# Swaps in a nanobody against an Acholeplasma Smr domain-containing protein

Target, an Smr domain-containing protein from Acholeplasma: MIRVIDVHDMDLFESTKLIRSLIEEKSKGILVIIHGYGSTSNQFKKLTEIRNIGRSRVKKGQLVISISGPELNDPLHRIKFTSDELSKLNSYIVNSGVTIMKK

Starting nanobody, numbered sequentially along the chain: QVQLVESGGGVVQPGRSLRLSCAASGFISGIIKIGWYRQAPGKQRELVASILPRVGLTNYADSVKGRFTISRDNSKNTMYLQMNSLKPEDTAVYYCATRVYGDEDAGYYWGQGTQVTVSS

Predicted complex (target, then binder):
Amino acid sequence: MIRVIDVHDMDLFESTKLIRSLIEEKSKGILVIIHGYGSTSNQFKKLTEIRNIGRSRVKKGQLVISISGPELNDPLHRIKFTSDELSKLNSYIVNSGVTIMKK
Amino acid sequence: QVQLVESGGGVVQPGRSLRLSCAASGFISGIIKIGWYRQAPGKQRELVASILPRVGLTNYADSVKGRFTISRDNSKNTMYLQMNSLKPEDTAVYYCATRVYGDEDAGYYWGQGTQVTVSS
């Protein structure tokens, strides 16, 4: 199951609270977080913190992988996804304002 | 798809109260943020209040803090905006709006709006 969640116009506190809650839910699948690239200092802090949350939750074993859209081009990242998942995720490769998290 | 129906608008004197309702139907389990926006004539639409249902987090515009309260009745899938101490500058069309998760794109849904007019 792929869920696309747009937080680009939410503040840092709202965004991080929501994302942590979604990671902690029992449901499996992929979260595609649309947060923006960071054209302002506030958006850059949001991008950075979402990426940090992803890395931390991978280390804790709550996520299989957490990557930016462009990082899906790396063959070593692509092997973490099924063919059906990749067919739905490939369009995000051009979007640096996206983080892909697999639970 | 989410459908949103606002109600509760009207004409009131300054200092009075109104309660707006937003009834949600359809794919309501996918709602990640729901709230109220308003647009006065000649002005840009602005956020008034919102809630993230999964975490219970509320947010308010500075201009309404302490006067407006957002709340939910989960049994009726209805969100409310209690508007106290109304001022003429609160005059606007009030819209309920929601953000849902989707499988290809994030979903955005808006109600039709309800007019609130505060005048003597």

All structures and changes in binding described here are computed predictions, not measurements.

1. Y101W enlarges a ring in the binder's CDR3 loop that rests against target R3. Is this swap worth pursuing for binding? Prediction: Yes, it binds better than the starting nanobody and becomes the incumbent, the design on which further swaps are made. W101 still lies against target R3, and its broader ring probably covers the arginine more fully.

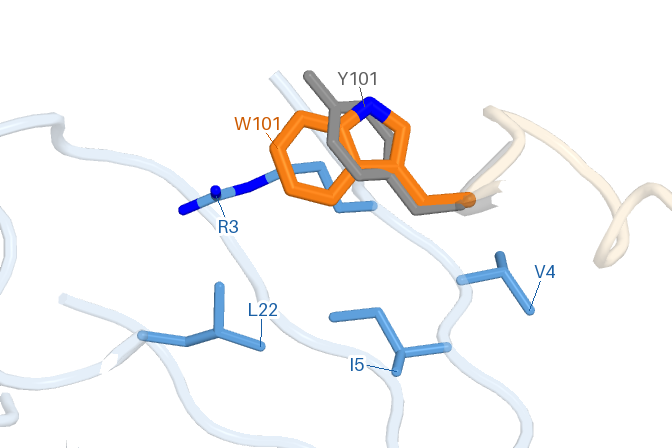
Y101W beside target R3, V4, I5 and L22, with the old side chain gray, the new one orange and target residues blue. These views use one predicted model apiece and draw its polar contacts as dashes; the description keeps to bonds found in a majority of the models.

2. G102R + A106L changes a glycine whose backbone hydrogen-bonds to that of target V4, and an alanine touching target D6. Does the variant bind more tightly or more loosely than the incumbent? Prediction: More loosely. R102 keeps the backbone bond and leans on target V4, and binder W101 reaches target I5, but L106 has no lasting partner. The added bulk may fit poorly, though neither swap can be blamed alone.

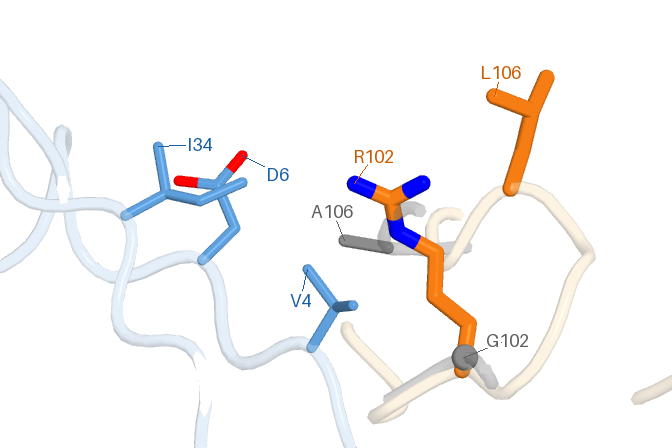
G102R + A106L with target V4, D6 and I34.

3. W101Q replaces the ring against target R3 with an amide. Is this a stronger binder, a weaker binder or no change? Prediction: A weaker binder. Q101 hydrogen-bonds to target R3 and touches I5, while binder R99 loses its bond to the backbone of target D6. A polar contact seems a poor substitute for a broad aromatic face.

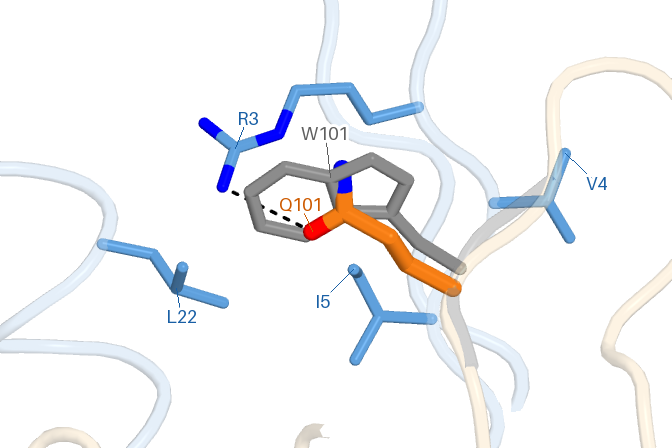
W101Q with target R3, V4, I5 and L22.

4. L52K + G102I alters a CDR2 leucine lying against target M10 and E14, and the glycine bonded to target V4. What is the binding verdict? Prediction: Unfavorable, with far weaker binding. No reliable bound arrangement emerges, so new contacts cannot be read. Burying a charge at 52 or crowding the backbone at 102 could be responsible.

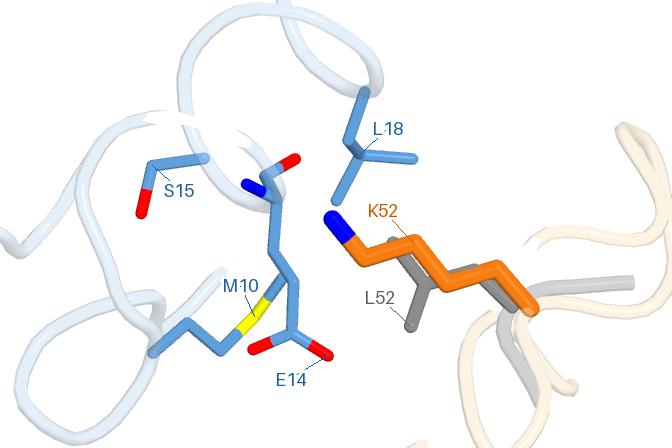
L52K laid onto the earlier design's pose, with target M10, E14, S15 and L18.

5. R99G + A106S removes an arginine that touches target D6, hydrogen-bonds to its backbone and forms a salt bridge with D9. It also adds a hydroxyl to the alanine beside target D6. Is the pair worth pursuing? Prediction: No, it binds far worse. The binder cannot be placed with confidence. Losing the arginine's contacts is a plausible cause, but the swaps are not tested separately.

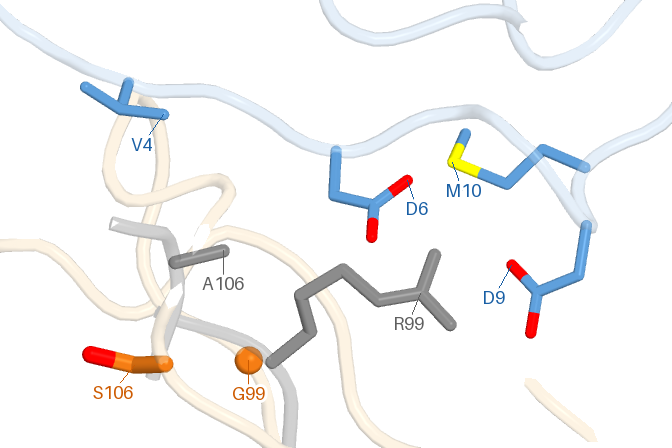
R99G + A106S laid onto the earlier design's pose, with target V4, D6, D9 and M10.

6. W101S + A106I shrinks the residue against target R3 and enlarges the one against target D6. Is binding tighter or looser than the incumbent's? Prediction: Looser. S101 hydrogen-bonds to the backbone of target V4, and I106 still meets D6. Binder E104 trades target Y92 for a backbone bond with I2 and a salt bridge with K88, while binder R54 and R99 no longer nestle against target L22 and D6, respectively. The new polar contacts may not repay the loss of the ring, consistent with trial 3.

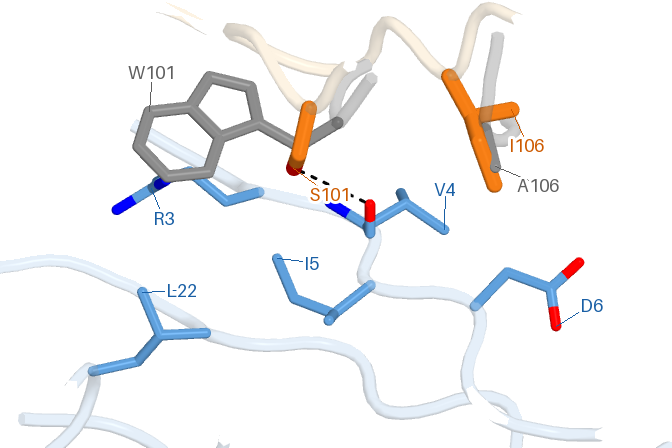
W101S + A106I with target R3, V4, I5, D6 and L22.

7. D103W + D105L puts hydrophobic residues in place of two CDR3 aspartates, the first grazing target I2 and V4, the second only V4. Does it count as stronger, weaker or unchanged? Prediction: A far weaker binder. W103 settles against target I2 and K88, L105 finds no stable contact, and binder N59 loses its hydrogen bond to target E14. These contacts hardly explain so large a drop; perhaps the loop needs polar residues here.

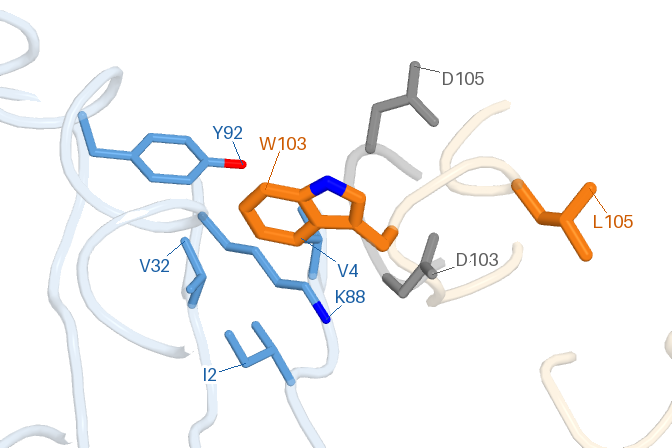
D103W + D105L with target I2, V4, V32, K88 and Y92.

8. Y108A trims a CDR3 tyrosine that both touches and hydrogen-bonds to target D6. What is the verdict on binding? Prediction: Unfavorable, with weaker binding. A108 makes no lasting contact, binder I32 leaves target I5, and binder E104 loses its bond to target Y92. Binder R99 gains a salt bridge with target D6, apparently too little to replace the ring and its hydroxyl.

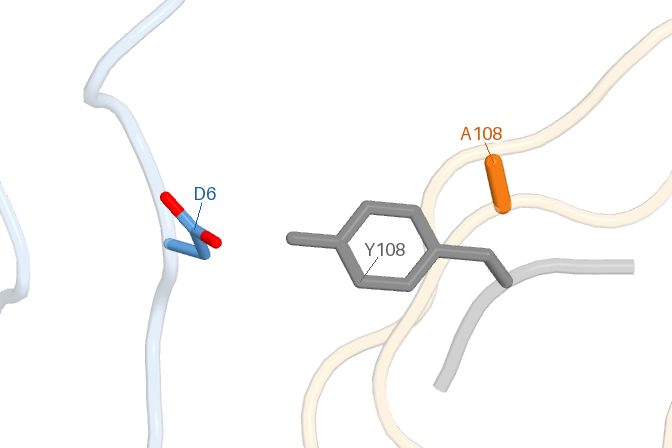
Y108A with target D6.

9. L52W + L57D replaces two CDR2 leucines, the first against target M10 and E14, the second against F13 and E14. Is this variant worth taking further? Prediction: No, it binds far worse. Its placement on the target is uncertain. Tryptophan may be too large at 52, and aspartate at 57 may repel target E14, but their effects cannot be separated.

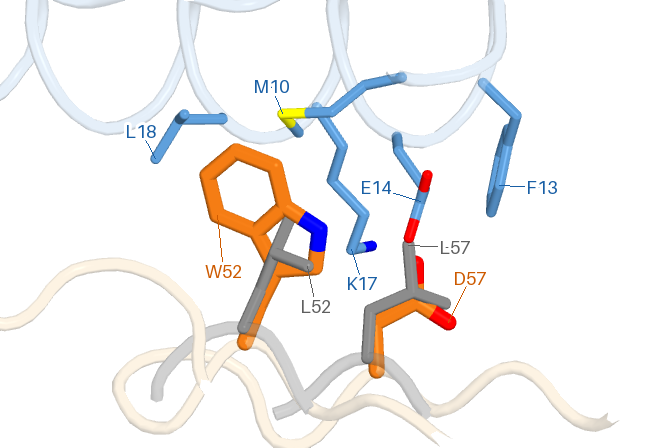
L52W + L57D laid onto the earlier design's pose, with target M10, F13, E14, K17 and L18.

10. R54K + R99K turns two arginines into lysines. Binder R54 touches target L22 and pairs with E25, but sits near the like-charged R3; binder R99 holds target D6 and D9. Is the grip tighter or looser? Prediction: Tighter, and both swaps enter the incumbent. K54 keeps the salt bridge and lies along target S21, L22 and E25. K99 keeps the D6 backbone bond and D9 salt bridge and adds target M10, while binder W101 reaches target M1. Less repulsion from target R3 may help, though neither swap is isolated.

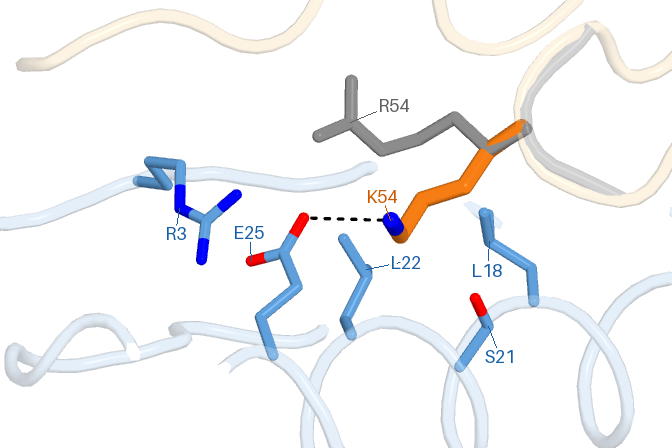
R54K with target R3, L18, S21, L22 and E25.

11. K33R exchanges the CDR1 lysine that forms a salt bridge with target E14. Which describes the result: stronger binder, weaker binder or no change? Prediction: Weaker binder. R33 makes the same salt bridge, so the contacts do not explain the loss.

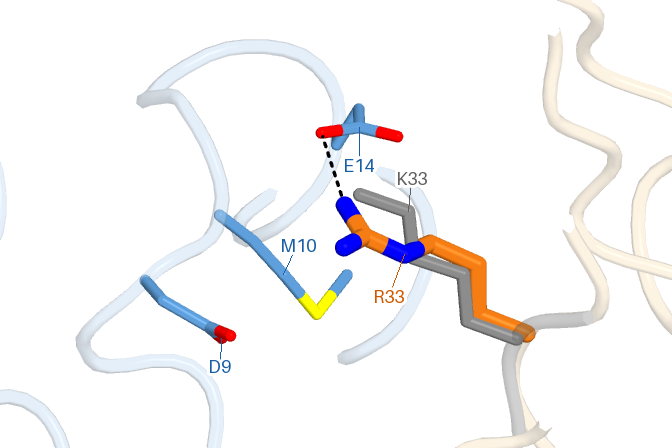
K33R with target D9, M10 and E14.

12. D103E lengthens an acidic side chain that just brushes target I2 and V4. How is binding judged? Prediction: Unfavorably, as it weakens. E103 brushes the same residues, but binder Y108 loses both its hydrogen bond and its close fit to target D6. The extra length may disturb the loop, a cost paid away from the swap itself.

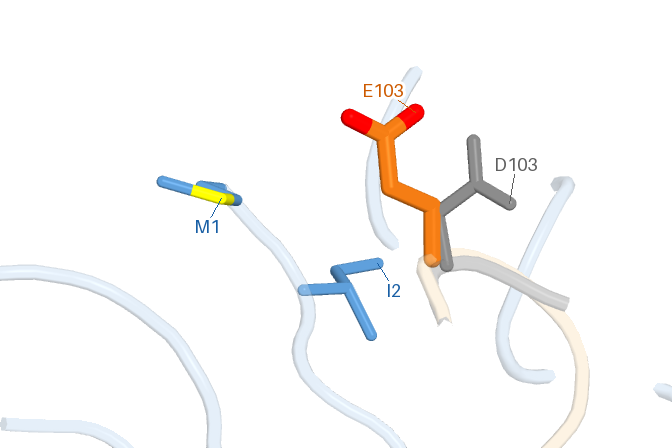
D103E with target M1 and I2.

13. K33R + D105E changes the lysine paired with target E14 and the aspartate skimming target V4. Is the combination worth pursuing? Prediction: No, it binds worse. R33 keeps the salt bridge and touches target M10, while E105 remains peripheral. Since K33R also loses alone, it is the likelier cause.

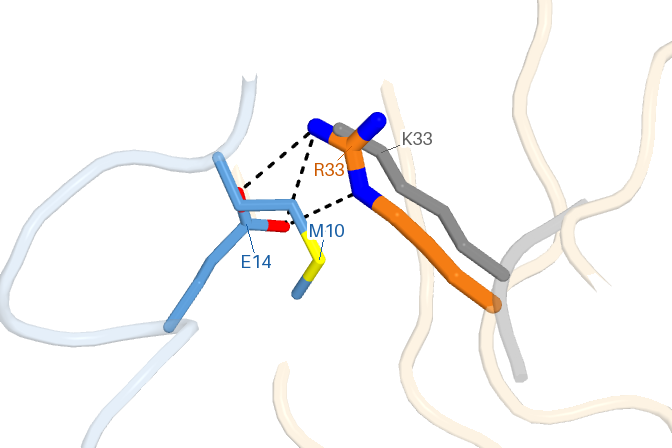
K33R with target M10 and E14.

14. L52V + D105E shortens the leucine against target M10 and E14 and lengthens the aspartate near target V4. Does it bind more tightly or more loosely than the incumbent? Prediction: More tightly, and both swaps are carried forward. V52 sits against target E14 and L18, while E105 still only skims V4. Binder K33 takes over target M10 from binder K99, and binder K54 takes over target L18 from binder I32. The smaller valine may let its neighbors settle better, but without either swap tested alone the credit stays with the pair.

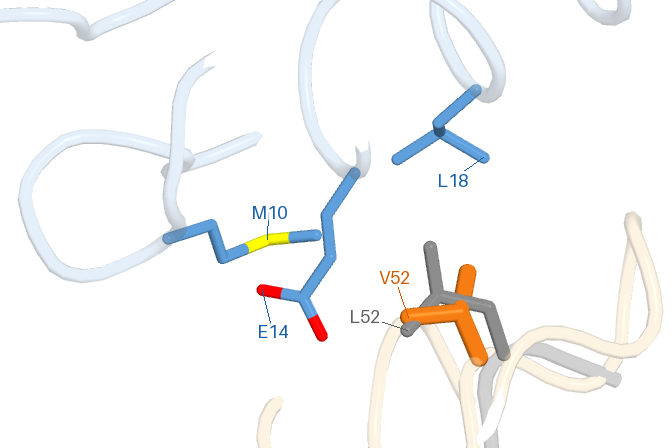
L52V with target M10, E14 and L18.

15. V55I adds a carbon to a CDR2 valine resting on target K17. Is the binder stronger, weaker or unchanged? Prediction: Essentially unchanged, so the incumbent stays. I55 touches target L18 as well as K17. That may add little because binder V52 and K54 already cover L18.

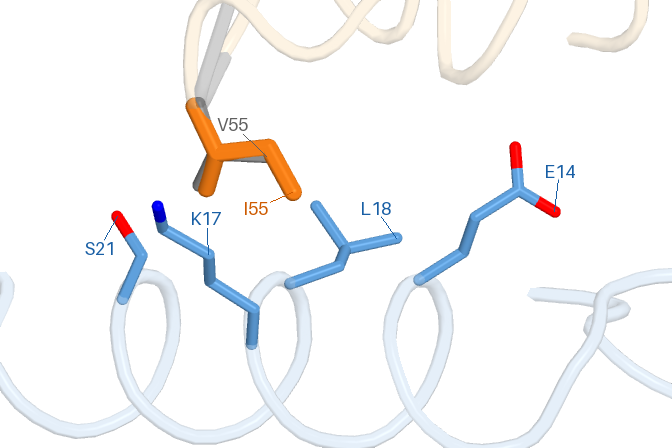
V55I with target E14, K17, L18 and S21.

16. K54L + D103E replaces the lysine that lies along target L18, S21 and E25 and pairs with E25, plus the aspartate grazing target I2 and V4. What is the binding verdict? Prediction: No real change, and the incumbent is kept. L54 gives up the salt bridge and meets target L18, S21 and L22. E103 lightly touches target M1, I2 and V4, and binder E104 loses its bond to target Y92. Hydrophobic contact may replace the charge pair, and might even offset D103E, which loses alone on an earlier incumbent.

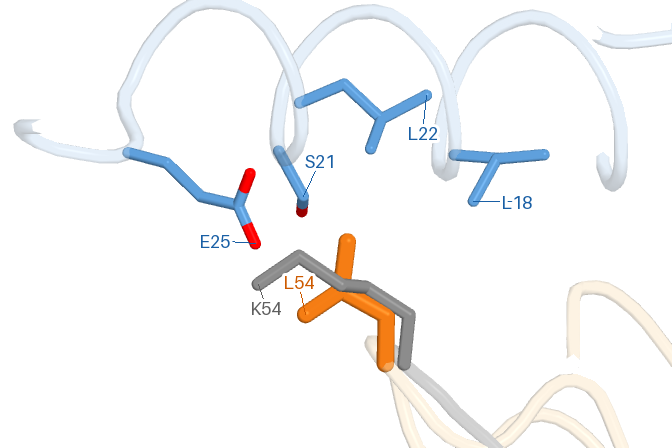
K54L with target L18, S21, L22 and E25.

The best design comes from trial 14, carries L52V + R54K + R99K + Y101W + D105E, and is predicted to bind far better than the start, with a confidently modelled interface.

Final sequence: QVQLVESGGGVVQPGRSLRLSCAASGFISGIIKIGWYRQAPGKQRELVASIVPKVGLTNYADSVKGRFTISRDNSKNTMYLQMNSLKPEDTAVYYCATKVWGDEEAGYYWGQGTQVTVSS

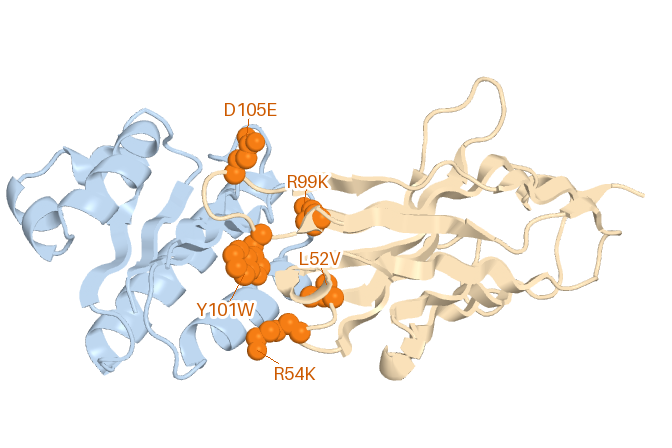
The whole final complex, with the target pale blue, the binder pale orange and side chains that differ from the start as orange spheres.

Along the target strand from I2 to D6 and its flanking loops, the predictions favor a CDR3 with tryptophan at 101 against target M1 and R3, and tyrosine at 108 bonded to target D6. They also favor a positive residue at 99, lysine in the best design, for target D9 and the D6 backbone. Binder G102 supplies a backbone bond to target V4, and binder E104 one to target Y92.

On the target's helix, they favor surrounding E14 with binder K33, N59 and modest hydrophobic residues at 52 and 57. Lysine is preferred to arginine at 33. Binder position 54 suits a lysine paired with target E25, though leucine appears tolerated, and 55 accepts valine or isoleucine.

The predictions argue against removing the binder's rings at 101 and 108 or lengthening D103 on its own. On evidence from paired swaps only, they also disfavor bulk or charge at 52, an acid at 57, glycine at 99, large residues at 102 and 106, and hydrophobic replacements for the acids at 103 and 105.